The target is a villin headpiece domain protein from Prochlorococcus; the sequence used may be only one domain of it.

Target sequence: MRKSLSLFRRVTYSLILFPFALGTLISPSFGKDESKKSPASQEDLVLYEGIGATYICFARKLDIEFQKASVVAAVTYVNVIEGKHDGKIKVAGDRKFTRKELLTAAEAQLVPAAVRYCPDEVPDKVKKQVKKYLKKVKEASKKK

Starting binder, a 68-residue minibinder: TIEELIEELEEIVEEIEEEIDDDDISKSLLDAAKILLFIAREEADDDPELAKSLLKFAIAFLFSIRFN

This is the structural model for those sequences.
């Protein structure tokens, strides 16, 4: 189990290591009083999928590497959840998700969405990985 | 327990998959939920708090699916 951590770390690092630290957190508040932020609704998650997956598709048309495009989209998704919704999802109640949890969910939503929205823009290796994960879930639930 | 919740969600996923509309948004939300269930199962022993959080997120994706 610990010997396979380097494989998991490589995949995770590839998706997270390009974060950025936008450097120095320039707050976009502009003097707004946003002391009350509501958790992200189901409609918000649908909207954020559309924005993120569409970004990936167009970034790919501009020859941005898929991993870079997906990281930018995932980080943007996470930043909106953290900034506008205080890291909270309405269905999950008052729980504030960590950035790791949000990034994991963002990748799980946006990468498969890109495969559906613009399959020609997604590398074959990524499409195979998505299909492999979905097949593993089906096999685990069937419990043959 | 985490395993029991995963099994219940997998049954719900199967029911949703039979009735889901053939549109990309609904199917991608279902895919996202399936992937989070798989990751939660892999993490359940090593990081159960992460697994629980991912299951809550999977539920949020499932509730975001719309039916006609």
């Amino acid at each position: 189990m610990r010997k396979s951590l380097s494989l998991f770390r490589r995949v995770t690092y590839s998706l997270i290591l390009f974060p950025f630290a936008l450097g120095t957190l320039i707050s976009p508040s502009f003097g707004k009083d946003e002391s009350k932020k509501s958790p992200a609704s189901q409609e918000d998650l649908v909207l954020y999928e559309g924005i993120g997956a569409t970004y990936i598709c167009f970034a790919r048309k501009l020859d941005i590497e898929f991993q870079k495009a997906s990281v930018v989209a995932a980080v943007t998704y996470v930043n909106v959840i953290e900034g506008k919704h205080d890291g909270k999802i309405k269905v999950a109640g008052d729980r504030k998700f960590t950035r790791k949890e949000l990034l994991t969910a963002a990748e799980a939503q946006l990468v498969p969405a890109a495969v559906r929205y613009c399959p020609d823009e997604v590398p074959d290796k990524v499409k195979k990985q998505v299909k492999k994960y979905l097949k593993k879930v089906k096999e685990a639930s069937k419990k043959k | 327990t985490i395993e029991e919740l995963i099994e219940e969600l997998e049954e719900i996923v199967e029911e949703i998959e039979e009735e889901i509309d053939d549109d990309d948004i609904s199917k991608s939300l279902l895919d996202a939920a399936k992937i989070l269930l798989f990751i939660a199962r892999e993490e359940a022993d090593d990081d159960p708090e992460l697994a629980k959080s991912l299951l809550k997120f999977a539920i949020a994706f499932l509730f975001s699916i719309r039916f006609n």

Every structure and every outcome described here was computed, with predicted interface quality standing in for affinities that nobody measured.

## Step 1: Glu10Asn/Ala60Val

Glu10Asn, in the binder's helix 1, was tried together with Ala60Val in helix 3. The pair was disfavored by the calculation, so the starting design remained the baseline. There, Glu10 rested against the target's Ser141 and Ala60 against its Val91. The model did not place the edited binder reliably, so no new contacts can be read for Asn10 or Val60. Valine is bulkier than alanine and may have fitted less well beside Val91, but the two edits were never separated, and either could have been responsible.

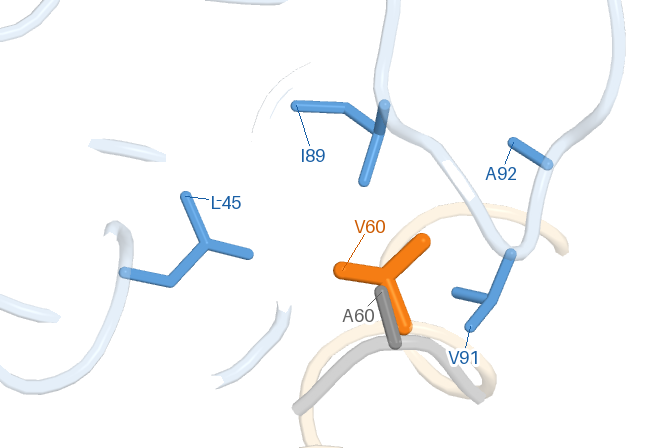
Close-up of Ala60Val near the target's Leu45, Ile89, Val91 and Ala92, with the old side chain in gray, the new one in orange and the target's residues in blue. Only one of the repeated predictions is pictured each time, with dashes for its possible hydrogen bonds; a bond that most other predictions lack is treated as absent in the text.

## Step 2: Leu50Tyr/Ser64Gln

Both edits fell in helix 3: Leu50Tyr near its start and Ser64Gln near its end. Together they were predicted to leave binding essentially unchanged, and the baseline stayed put. Leu50 had touched only the target's Glu101. Tyr50 reached Lys100, Glu101 and Thr104, and hydrogen-bonded to Thr104. Gln64 kept Ser64's contact with Gln42 and added Val46, which the binder's Leu29 also now met. Elsewhere, Asp24 let go of Arg116 and Leu36 let go of Ala105. Those losses may have offset the new contacts.

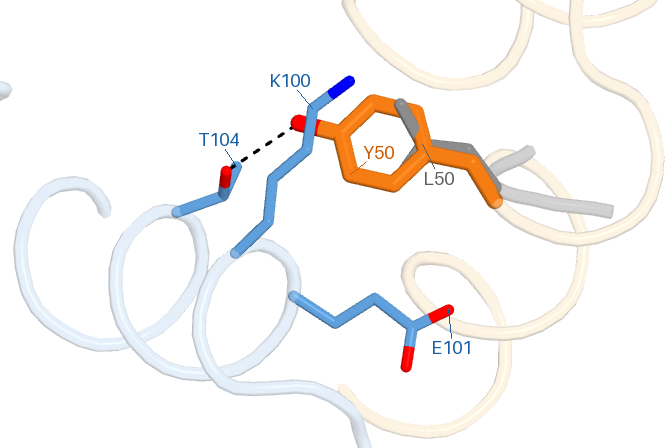
Close-up of Leu50Tyr with the target's Lys100, Glu101 and Thr104.

## Step 3: Phe63Asn/Phe67Asp

Two phenylalanines toward the end of the chain were replaced, by Phe63Asn and Phe67Asp. The calculation favored the pair, and this design became the new baseline. Phe63 had lain against the target's Val91, whereas Asn63 contacted Gln42. Position 67 had no steady target contact before or after. Around them, the binder's Glu49 formed a salt bridge with Arg95, and the side chain of Ser64 hydrogen-bonded to the backbone of Gln42. Contacts from Asp24 to Arg116 and from Leu36 to Ala105 were lost. Asparagine is a natural polar partner for glutamine, which may have helped, though the share owed to each edit is unknown.

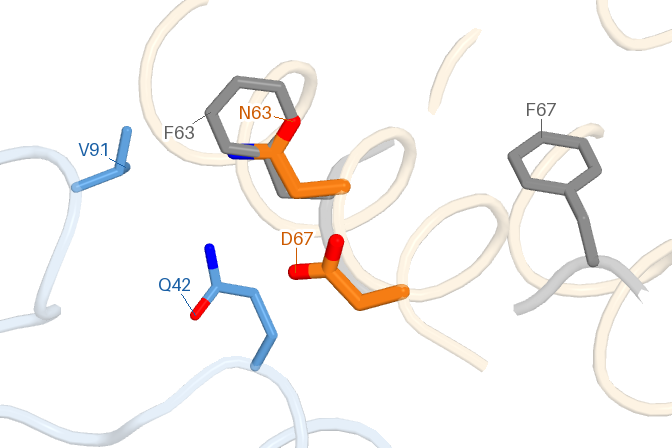
Close-up of Phe63Asn and Phe67Asp, with the target's Gln42 and Val91.

## Step 4: Asp31Leu/Glu42Met/Leu50Phe

This step combined Asp31Leu and Glu42Met in helix 2 with Leu50Phe in helix 3. The set was predicted to diminish binding severely, and the baseline was kept. In that baseline, Asp31 formed a salt bridge with the target's Arg116 and also touched Leu134. Glu42 made a hydrogen bond to Arg10 through its backbone, and Leu50 met Glu101. No trustworthy placement came back for the edited binder. A likely contributor was the loss of Asp31's negative charge opposite Arg116, since leucine cannot form a salt bridge, but the other two edits may also have done harm.

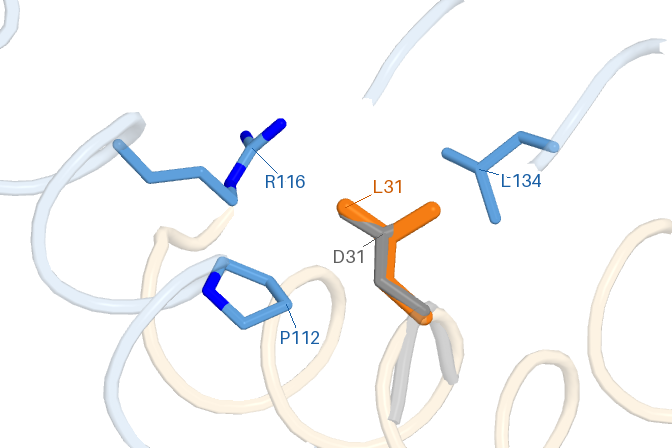
Close-up of Asp31Leu with the target's Pro112, Arg116 and Leu134.

## Step 5: Glu7Asp/Ala32Ser

Glu7Asp in helix 1 and Ala32Ser in helix 2 were both small changes. Even so, the pair was disfavored, and the baseline did not move. Position 7 had no steady target contact with either residue, and Ser32 stayed against Gln109 just as Ala32 had. Further away, Ser28 exchanged Ala113 for Tyr117, while Leu36 and Leu54 both gained Ala105. The binder lost a salt bridge from Asp46 to Arg10 and the hydrogen bond from Ser64's side chain to the backbone of Gln42. This mixture of gains and losses does not clearly explain the result.

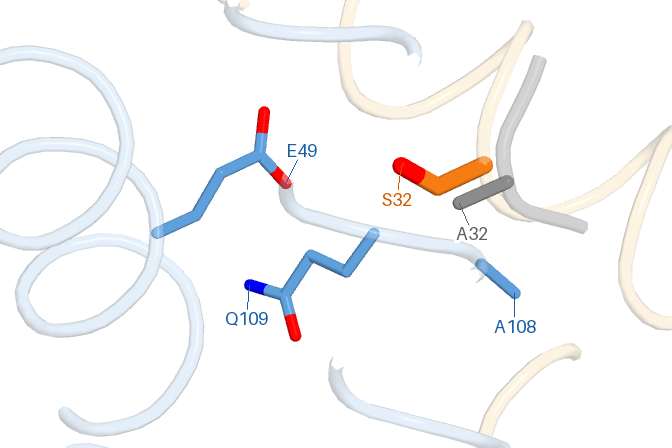
Close-up of Ala32Ser with the target's Glu49, Ala108 and Gln109.

## Step 6: Ile35Tyr/Arg66Leu

Ile35Tyr in the middle of helix 2 was paired with Arg66Leu near the end of helix 3. The combination was predicted to diminish binding, leaving the baseline as it was. Ile35 had touched the target's Pro112 and Leu134. Tyr35 kept both, added Glu107, Ala108 and Tyr133, and hydrogen-bonded to Glu107. Residue 66 had no steady contact in either form. The whole binder also shifted: Glu10 now met Val137, and Ile25 met Gln42 and Val46, while Lys27 left Arg116 and Ser28 left Ala113. Tyr35's own contacts improved, so they do not account for the outcome.

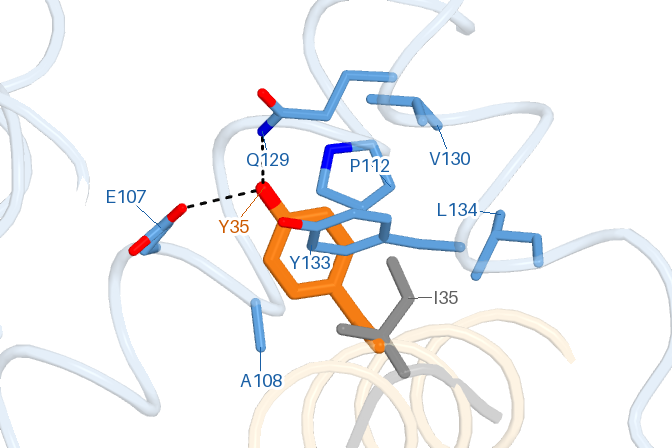
Close-up of Ile35Tyr with the target's Glu107, Ala108, Pro112, Gln129, Val130, Tyr133 and Leu134.

## Step 7: Glu7Lys/Ile39Phe/Leu50Met

Here Glu7Lys in helix 1, Ile39Phe in helix 2 and Leu50Met in helix 3 were made together. The calculation saw no real difference, and the baseline was retained. Lys7, like Glu7, had no steady target contact. Ile39 had only grazed Thr104, whereas Phe39 sat against both Thr104 and Tyr133. Met50 kept Glu101 and added Lys100. The salt bridge from the binder's Asp46 to Arg10 disappeared. Larger side chains thus found more surface to touch at positions 39 and 50, without any predicted benefit overall.

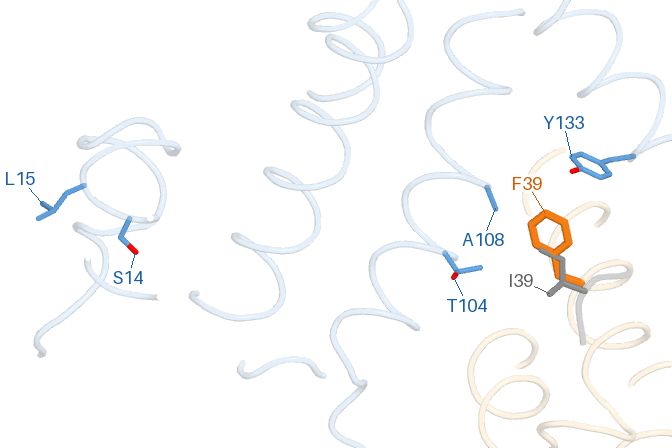
Close-up of Ile39Phe with the target's Ser14, Leu15, Thr104, Ala108 and Tyr133.

## Step 8: Lys34Met/Ile35Tyr/Glu49Ser

Lys34Met and Ile35Tyr, neighbors in helix 2, were joined by Glu49Ser at the start of helix 3. This set was predicted to boost binding and became the new baseline. Lys34 had touched the target's Leu134 and Val137; Met34 held both and added Lys138. Tyr35 hydrogen-bonded to Glu107 and Gln129 and contacted Ala108, Pro112, Val130, Tyr133 and Leu134. Ser49 gave up Glu49's salt bridge with Arg95 and only brushed Arg95 and Glu101. Elsewhere, Glu17 gained a salt bridge with Lys138, while Asp46 again lost Arg10. Methionine probably suited this greasy patch better than a charged lysine did. Tyr35 had been in a losing pair in step 6, so its effect seems to depend on its companions.

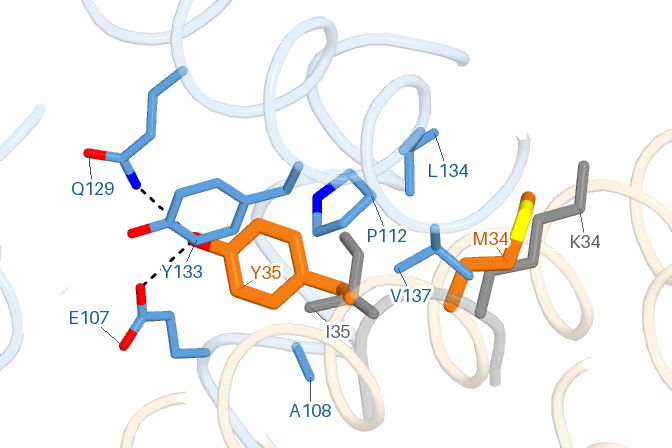
Close-up of Ile35Tyr and Lys34Met with the target's Glu107, Ala108, Pro112, Gln129, Tyr133, Leu134 and Val137.

## Step 9: Glu17Trp/Asp47Leu

Glu17Trp changed helix 1, and Asp47Leu changed the loop between helices 2 and 3. Together they were strongly disfavored, and the baseline stood. Both original residues were acidic and faced lysines on the target: Glu17 formed a salt bridge with Lys138, and Asp47 formed one with Lys100. The edited binder had no reliable modelled position, so what Trp17 and Leu47 might touch is unknown. The likeliest reason is the loss of two opposite-charge pairings at once, since neither replacement carries a charge.

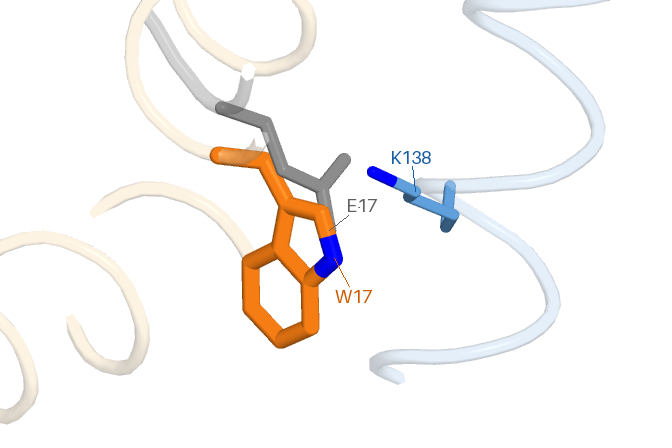
Close-up of Glu17Trp with the target's Lys138.

## Step 10: Met34Asn/Ala60Val/Ser64His

Met34Asn in helix 2 was combined with Ala60Val and Ser64His in helix 3. The calculation marked the set down heavily, and the baseline carried on. Met34 had covered the target's Leu134, Val137 and Lys138; Asn34 only skimmed the first two. Val60 made firmer contact with Gln42 and Val91 than Ala60 had, and His64 extended Ser64's contact with Gln42 to Glu43 and Val46. Meanwhile Tyr35 lost its hydrogen bond and contact with Glu107. Short, polar asparagine was probably a poor match for Leu134 and Val137, and the added contacts in helix 3 did not make up for it.

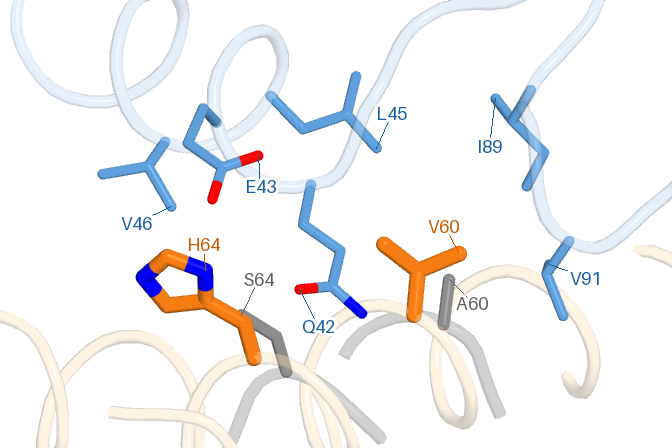
Close-up of Ala60Val and Ser64His with the target's Gln42, Glu43, Leu45, Val46, Ile89 and Val91.

## Step 11: Lys27Asp/Ile39Gln

Both edits, Lys27Asp and Ile39Gln, lay in helix 2. The prediction was a large loss, so the baseline was unchanged. Lys27 had rested against the target's Arg116, and Ile39 against Arg9 and Thr104. The model could not settle on a position for the edited binder. On charge alone, Asp27 should have suited Arg116 better than lysine did, so the outcome is not explained there. Trading greasy isoleucine for polar glutamine may have cost something, but the contacts cannot confirm it.

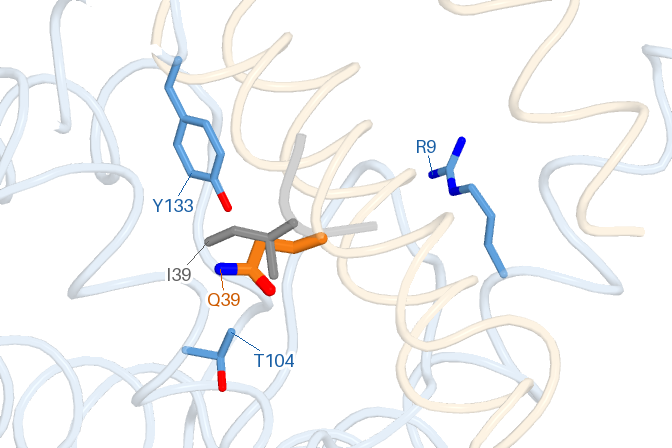
Close-up of Ile39Gln with the target's Arg9, Thr104 and Tyr133.

## Step 12: Leu36Gln/Ser53Ala

Leu36Gln in helix 2 was made with Ser53Ala in helix 3. The calculation favored the pair, which became the new baseline. Gln36 kept Leu36's contact with the target's Ala108, and its side chain added a hydrogen bond to the backbone of Ala105. Ala53 gave up Ser53's hydrogen bonds to Arg95 and Glu101 but still lay against Phe97 and Glu101. Nearby, Ser49 now hydrogen-bonded to Arg95 through its backbone and to Glu101, and Leu50 gained Thr104. Tyr35 lost Glu107. Ser49 may have taken over the polar role that Ser53 gave up.

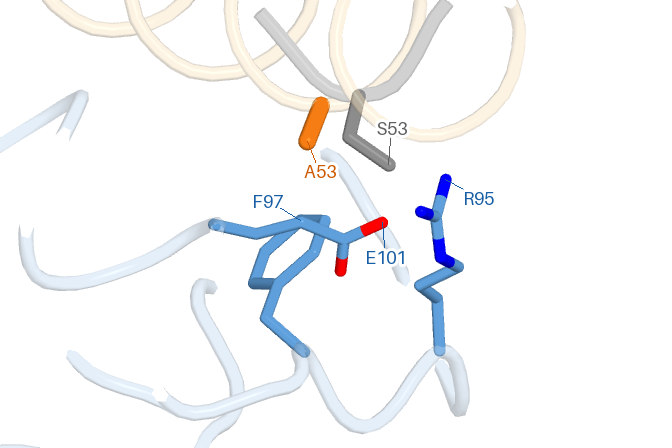
Close-up of Ser53Ala with the target's Arg95, Phe97 and Glu101.

## Step 13: Ile12Glu/Asp24Ile/Lys52Glu

One edit was made in each helix: Ile12Glu, Asp24Ile and Lys52Glu. The trio was predicted to boost binding and was carried forward as the baseline. Position 12 had no steady target contact before or after. Asp24 had barely met the target's Arg116, while Ile24 sat firmly against Arg116 and Tyr117. Lys52 had hovered near Arg95, and Glu52 formed a salt bridge with it. Replacing a like charge with an opposite one beside Arg95 is a plausible source of the gain, although Ile24 may have contributed as well.

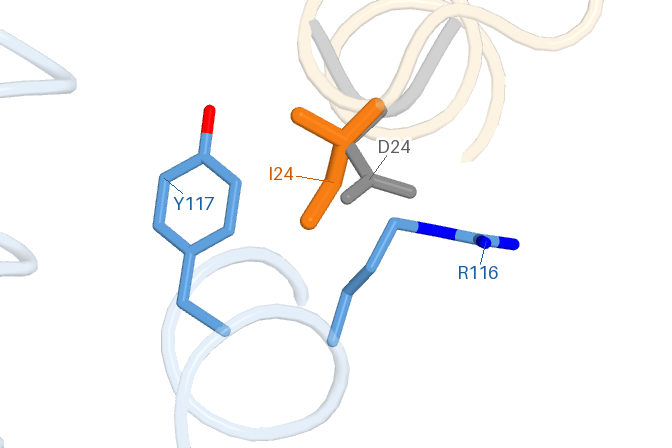
Close-up of Asp24Ile with the target's Arg116 and Tyr117.

## Step 14: Asp47Tyr/Ala53Leu

Asp47Tyr altered the loop before helix 3, and Ala53Leu altered the helix itself. The pair was disfavored, and the baseline held. Asp47 had formed a salt bridge with the target's Lys100, but Tyr47 found no steady partner. Leu53 kept Phe97 and Glu101 and added Leu102 and Ala105. Around it, Ser49 lost its backbone hydrogen bond to Arg95, Leu54 lost Thr104 and Phe57 lost Phe97. Losing the charge pairing with Lys100 probably hurt, as it may have in step 9, though the bulk of Leu53 could also have played a part.

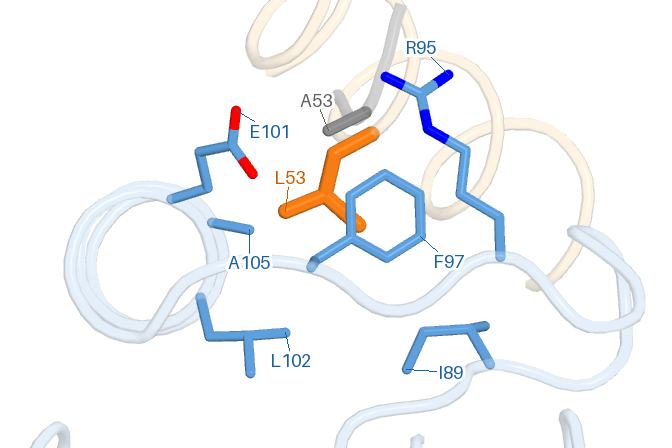
Close-up of Ala53Leu with the target's Ile89, Arg95, Phe97, Glu101, Leu102 and Ala105.

## Step 15: Glu7Asp/Ile25Val

Glu7Asp returned in helix 1, this time with Ile25Val in helix 2. Predicted binding was about level, and the baseline was not replaced. Asp7 now formed a salt bridge with Lys144, the target's last residue, where Glu7 had no steady contact. Val25 grazed Val46 and Tyr117 just as Ile25 had. Leu37 lost its contact with Val137, which may have offset the new charge pairing.

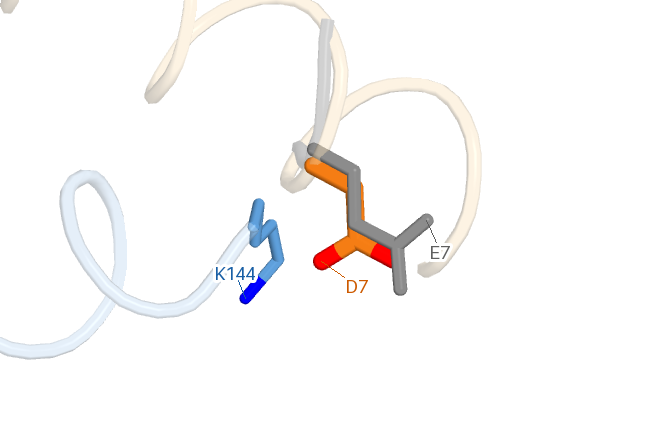
Close-up of Glu7Asp with the target's Lys144.

## Step 16: Leu50Ile/Lys56Phe/Asn63Gln

Three helix 3 positions changed together: Leu50Ile, Lys56Phe and Asn63Gln. The calculation rated the result on a par with the baseline, which therefore stayed. Ile50 kept the target's Glu101 and Thr104 and added Lys100. Phe56 kept Ala92 and Phe97 and added Val91. Gln63 hydrogen-bonded to Gln42, which Asn63 had only touched. Each site gained a little on paper, yet the contacts do not show why the total failed to rise.

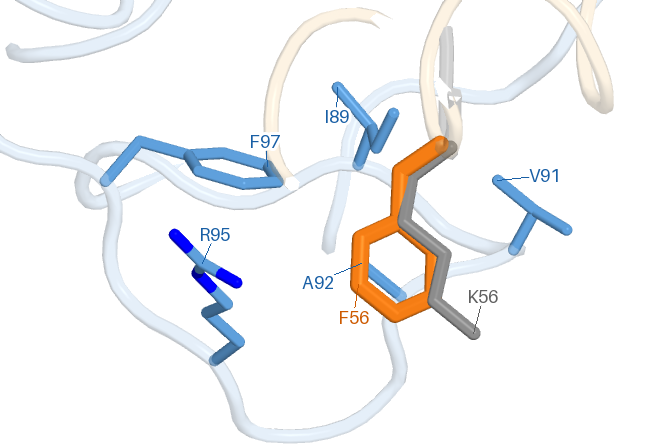
Close-up of Lys56Phe with the target's Ile89, Val91, Ala92, Arg95 and Phe97.

## The best design

The overall best was the design from step 13, which combined the edits of steps 3, 8, 12 and 13. It was predicted to be a very large improvement on the starting binder.

Final binder: TIEELIEELEEEVEEIEEEIDDDIISKSLLDAAMYQLFIAREEADDDPSLAEALLKFAIAFLNSIRDN

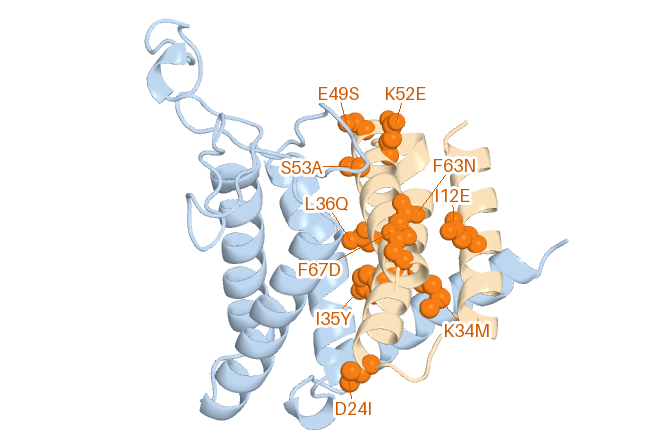
The whole final complex, with the target in pale blue, the binder in pale orange and the side chains that differ from the start shown as orange spheres.

## What this target wants from a binder

The predictions favor acidic side chains opposite the target's basic ones: Asp31 at Arg116, Glu17 at Lys138, Asp47 at Lys100 and Glu52 at Arg95. Every set that removed one of the first three lost ground, though always alongside other edits.

Helix 2 needs greasy or aromatic cover over Pro112, Tyr133, Leu134 and Val137. Met34 suits this patch and asparagine looks poor there. Tyr35 reaches widely, but it appeared in one losing set and one winning set. Ile24 against Arg116 and Tyr117, and Gln36 beside Ala105 and Ala108, both belong to favored combinations.

In helix 3, a small residue at position 53 is the safer choice beside Phe97 and Glu101, and alanine at position 60 beside Val91: larger replacements at both appeared only in losing sets. Asn63 suits Gln42, and glutamine seems equally acceptable. Position 50 tolerated tyrosine, methionine and isoleucine, while phenylalanine was tried only in a set that failed badly.

The main things to avoid are giving up the acidic partners of Arg116, Lys138 and Lys100, and placing short polar groups over Leu134 and Val137. Extra contacts alone are a weak guide, since several edits gained them without any predicted benefit.